Student: Which surface of the target does this binder cover?

Tutor: It covers a patch of loops and neighbouring helices, with a little strand, on a TIGR01244 family sulfur transferase from Sphingomonadaceae. The patch mixes nonpolar side chains, exposed backbone and several arginines. The structures and binding effects here are computed, not measured, and may be mistaken.

Student: The target sequence is: MHRQLDEKTLVNGQISPGDVPALKQLGVTLIVNNRPDGEDVGQPCGDEIEAAAKAAGIEYRHVPIARGMGPSDVEAMREAIHSTGDGKLFAFCRSGNRSALAWAVAKSEDGMSRDELNRLAGEAGFDLGPVAHLLRD

The starting minibinder, our first parent sequence, is: SNPWIKNYTEEEVLREIARFNRLLRRLYRIYRDSGFRDEEAFVRIGNTIDSIEVLSDILEEVRRAAQ

What does Y8D do? The binder's Y8, in a loop, hydrogen-bonds to the backbone of target P130 and rests against H133.

Tutor: This mutant is predicted to bind much more weakly. D8 makes no lasting contact, and binder N2 and D50 lose hydrogen bonds too, although W4 gains one. Aspartate probably lacks the reach and ring surface that tyrosine supplies.

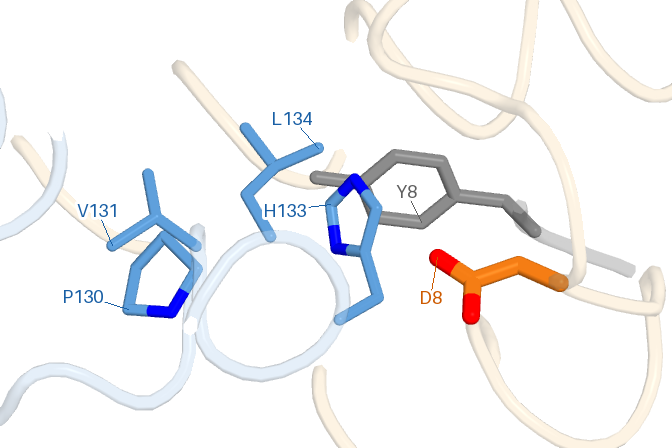
Y8D, with the old side chain gray, the new one orange, and target residues including P130 and H133 blue. The close-ups each come from a single predicted structure, whose polar contacts are dashed; the text counts only contacts that most of the models share.

Student: And L55F? In the binder's third helix, L55 lies against target P130.

Tutor: The modelled interface deteriorates sharply, and the binder can no longer be placed reliably. There may be too little room for a rigid ring beside that proline.

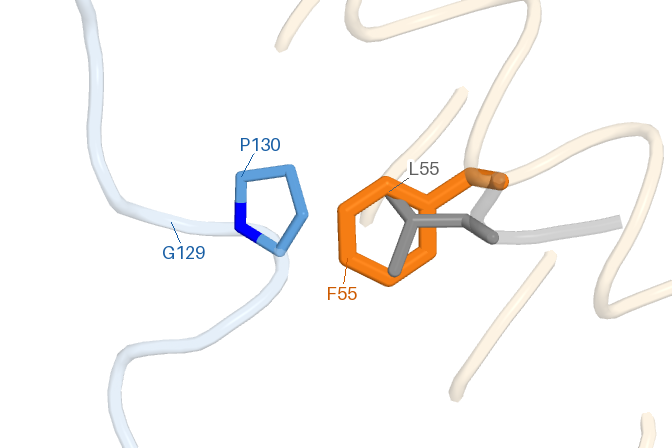
L55F beside target G129 and P130.

Student: What about N2L with E12F? Binder N2, in the opening loop, hydrogen-bonds to the backbone of target M69, and E12, in the second helix, to target H133.

Tutor: Together they are predicted to weaken binding greatly. L2 only grazes M69, while F12 leans on H133. Neither side chain can form the old hydrogen bond, a plausible cost that cannot be divided between them.

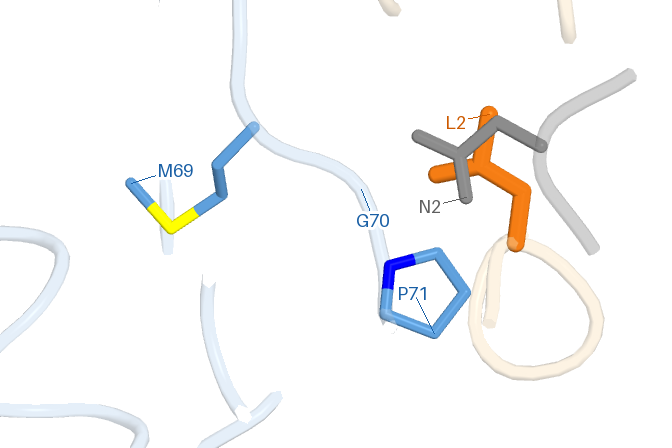
N2L near target M69, G70 and P71.

Student: How do E16P and R44Q fare? E16, in the second helix, brushes target G129, and R44, in the third, brushes target G125.

Tutor: The modelled interaction gets much weaker. P16 has no stable contact, and Q44 hydrogen-bonds to the G125 backbone. Binder D50 swaps its bonds to target N97 and R98 for ones to R94 and S95. Proline may disrupt the helix, but its effect is not isolated.

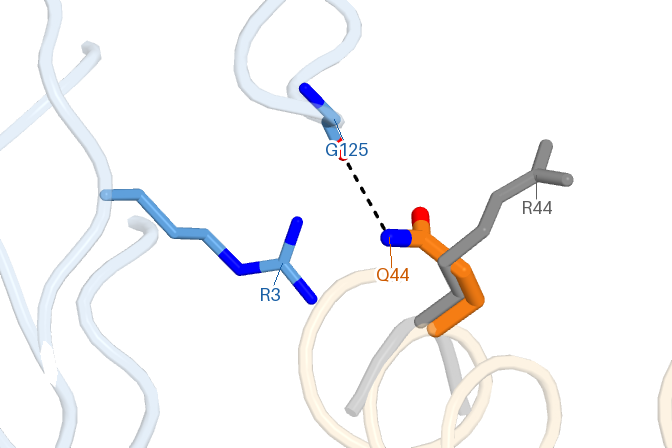
R44Q with target R3 and G125.

Student: Suppose we combine N7S and Y8W? N7, in the first helix, lightly touches target H133 and L134, while Y8 holds H133 and the P130 backbone.

Tutor: That pair is predicted to be very harmful. Both new residues lie against H133, and W8 hydrogen-bonds to it, but the P130 bond disappears. Y8D loses that bond too, suggesting that it matters, though S7 could contribute here.

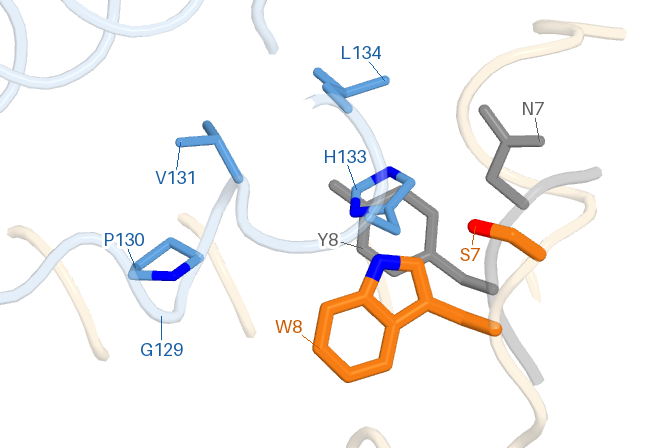
Y8W and N7S near target P130, H133 and L134.

Student: What happens with S51N? S51, in the third helix, hydrogen-bonds to target N97.

Tutor: The mutant is predicted to bind more weakly. N51 keeps that bond, adds one to the target's D127 backbone and meets P130. However, binder N47 and D50 lose their bonds to N97, with D50 turning to target R94 and S95. The longer side chain may unsettle its neighbours.

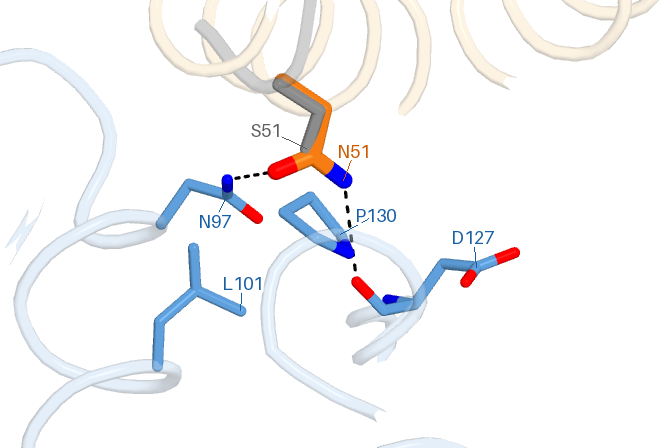
S51N among target N97, D127 and P130.

Student: And E12I with D50E? E12 bonds to target H133. D50, in the third helix, sits against target N97 and R98, with a hydrogen bond to the former and a salt bridge to the latter.

Tutor: Here the modelled interface deteriorates badly. I12 loses hold of H133. E50 keeps the salt bridge but hydrogen-bonds to target S95 instead of N97. Either change could be responsible.

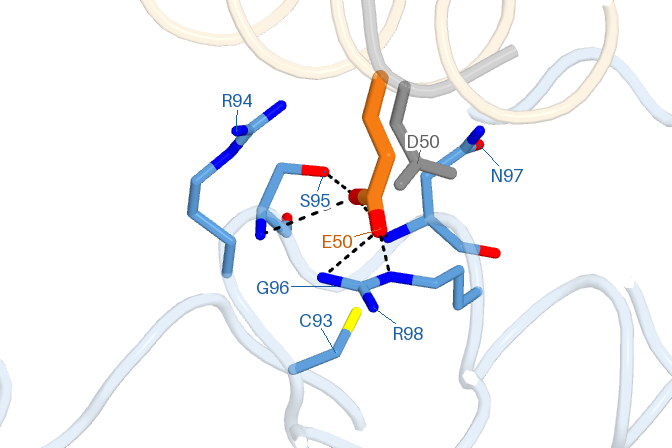
D50E beside target S95, N97 and R98.

Student: What about N47V? N47, also in the third helix, hydrogen-bonds to target S95, bonds through its backbone to N97, and rests on N97 and F126.

Tutor: It is predicted to bind more tightly and becomes the parent sequence. V47 stays against N97 and F126 without either hydrogen bond. Binder D50 picks up S95, while binder F20 leaves target G129. A compact nonpolar group probably suits the F126 ring better than an amide does.

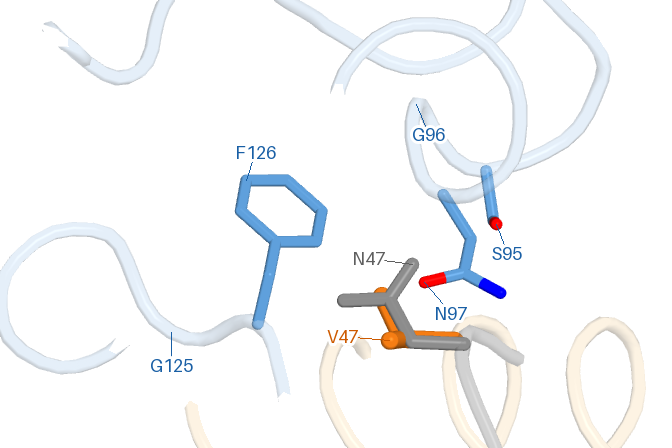
N47V with target S95, N97 and F126.

Student: What does S51V do, given that serine's hydrogen bond to target N97?

Tutor: It is predicted to weaken binding severely, and no dependable bound arrangement emerges. Valine is branched and has no hydroxyl. Taken with S51N, this suggests that the position needs something both small and polar.

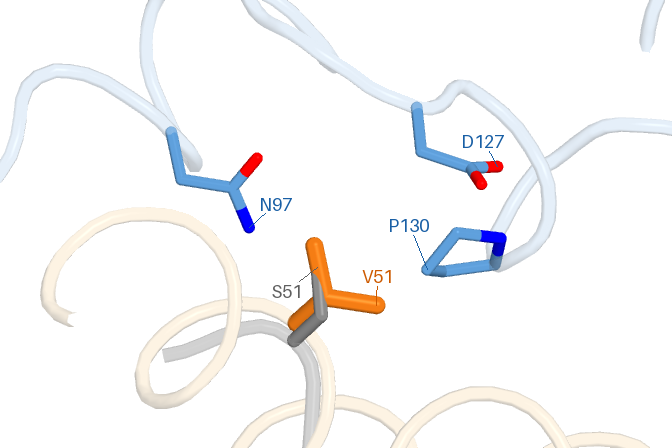
S51V, overlaid on the parent sequence's pose, near target N97, D127 and P130.

Student: How about N2Y with V54A? N2 bonds to the target's M69 backbone, and V54, in the third helix, now just skims target R98 and P130.

Tutor: The modelled interaction gets far weaker, leaving the binder's position uncertain. Replacing the asparagine might hurt, as it might in the N2L mutant, but there are no trustworthy contacts to separate the edits.

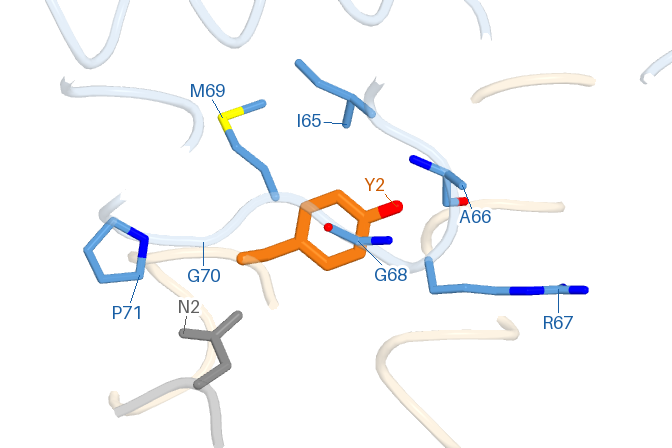
N2Y, overlaid on the parent sequence's pose, beside target G68, M69 and G70.

Student: And W4Y? In the first helix, W4 nestles against target M69, G70, P71, V74 and L134.

Tutor: The modelled interface improves, so Y4 joins V47 in the parent sequence. Tyrosine touches the same residues, and binder N7 settles against L134. The smaller ring may fit more comfortably, although the contacts say little about why.

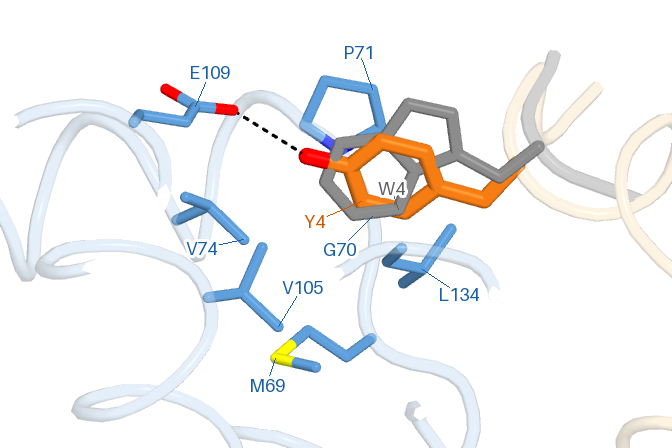
W4Y among target M69, P71, V74 and L134.

Student: What comes of N7L with V43F? N7 now lies against target H133 and L134, while V43, in the third helix, scarcely reaches target R3.

Tutor: The pair is predicted to strengthen binding, and both edits are carried forward. F43 rests on target R3 and F126, L7 only brushes its neighbours, and binder E12 regains its bond to H133. The ring's added coverage is an appealing explanation, but neither edit appears alone.

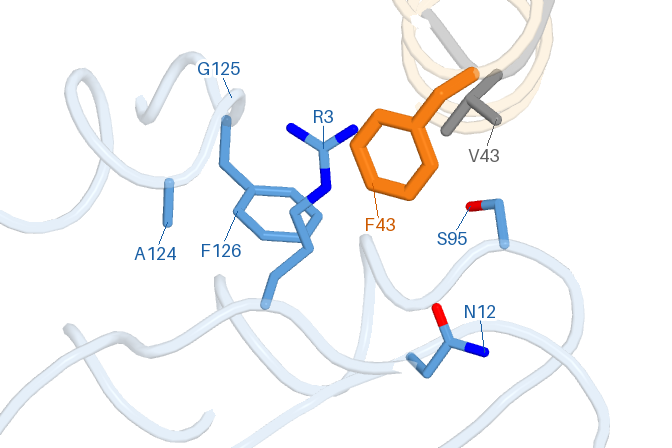
V43F near target R3, N12 and F126.

Student: What about Y4F? Y4 currently contacts target G70, P71, V74 and L134.

Tutor: It is predicted to be harmless, with no clear gain, so the parent sequence keeps Y4. F4 covers the same residues, which suggests that the ring matters more than the hydroxyl.

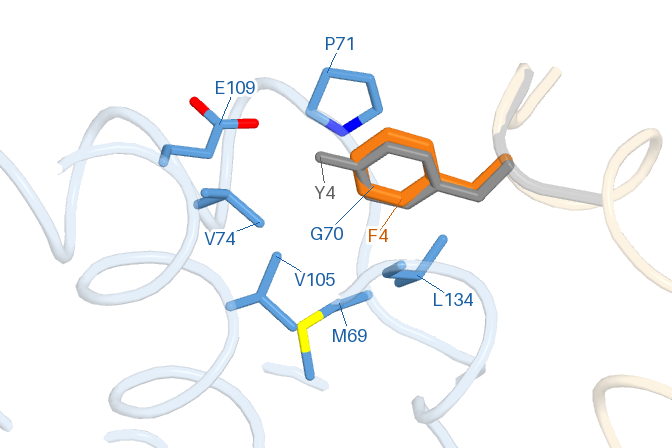
Y4F with target G70, P71, V74 and L134.

Student: And E53R? E53, in the third helix, forms a salt bridge with target R94.

Tutor: The modelled interaction is about unchanged, and E53 stays. R53 puts a positive charge near R94, apparently at little cost. Perhaps water screens these flexible side chains; the contacts alone do not explain it.

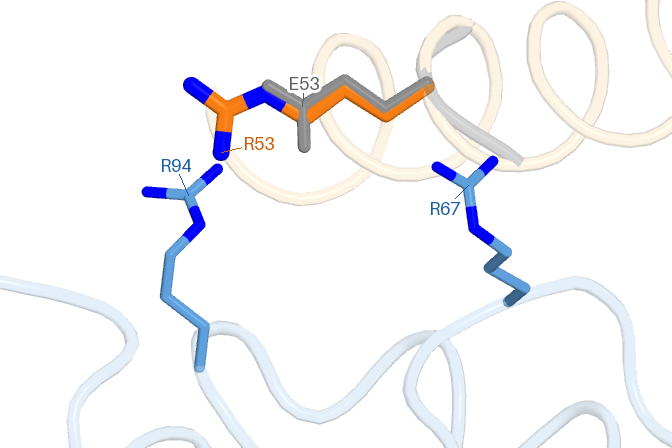
E53R near target R67 and R94.

Student: What does V54W do? In this parent sequence, V54 leans on target R67.

Tutor: The mutant is predicted to bind about as tightly, and the edit is not kept. W54 spreads across target I65, R67, G68, M69, R98, L101, P130 and V131, and binder Y4 regains M69. The cost of accommodating tryptophan may offset the extra contact.

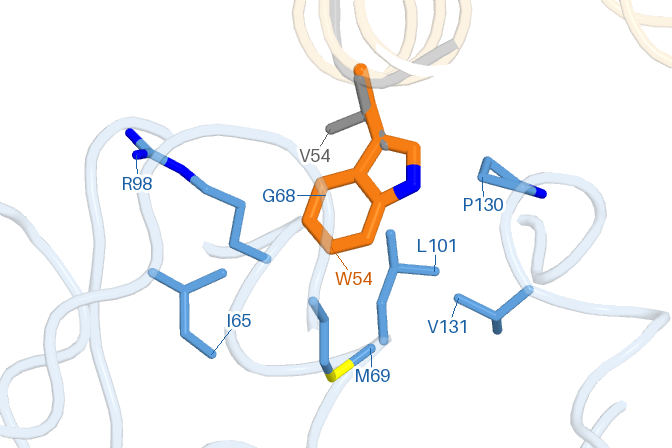
V54W among target I65, M69, R98, L101 and P130.

Student: How about Y4A with E12D? Y4 sits against target G70, P71, V74 and L134, and E12 bonds to target H133.

Tutor: This combination is predicted to be harmful and is dropped. A4 merely grazes H133, and D12 has no persistent contact. Binder N2 and Y8 also lose their bonds to the target backbone. Removing the ring and shortening the acid may both loosen this region.

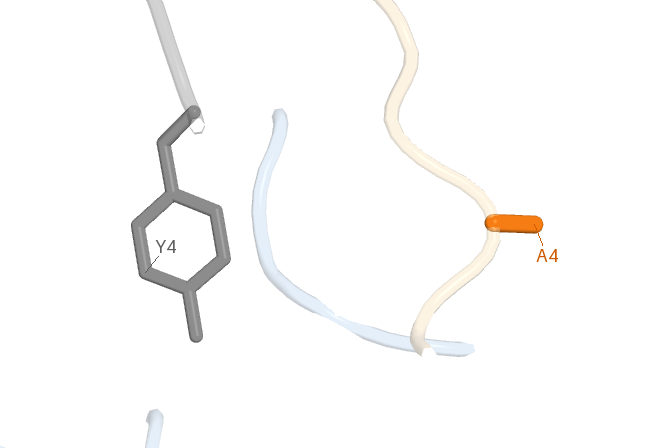
Y4A, with the earlier binder overlaid on the new pose and no target residue near enough to draw.

Student: Which design comes out best overall?

Tutor: The one carrying W4Y, N7L, V43F and N47V. It is predicted to bind much more tightly than the starting design, and its interface is modelled with confidence.

Its sequence is: SNPYIKLYTEEEVLREIARFNRLLRRLYRIYRDSGFRDEEAFFRIGVTIDSIEVLSDILEEVRRAAQ

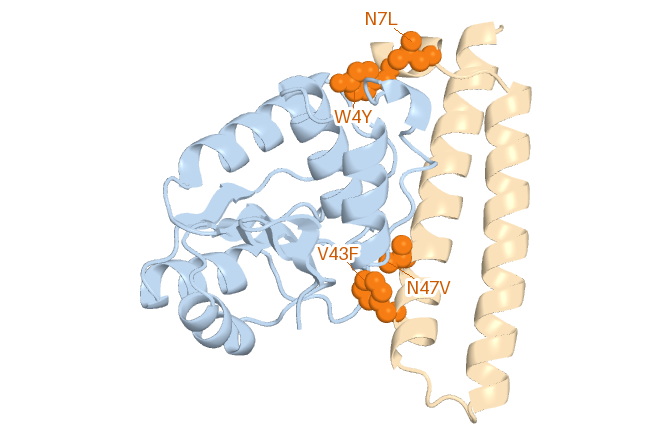
The final complex, with the target pale blue, the binder pale orange and the changed side chains as orange spheres.

Student: So what does this target want from a binder?

Tutor: The predictions favor a single aromatic ring, tyrosine or phenylalanine, at binder position 4, against target P71, V74 and L134. They also favor nonpolar cover for target F126, from valine at 47 and possibly phenylalanine at 43, whose benefit is seen only alongside L7. Near target P130 they prefer tyrosine at 8, bonding to the backbone, and leucine at 55. Beside target N97 they prefer a small polar serine at 51.

Binder N2, E12 and D50 also seem worth keeping for their polar bonds, though that evidence comes from paired edits. Position 53 tolerates a charge reversal and 54 tolerates tryptophan, without predicted gain. The changes to avoid are a ring at 55, a larger side chain at 51, the loss of tyrosine at 8 and, less certainly, alanine at 4 or proline within the second helix.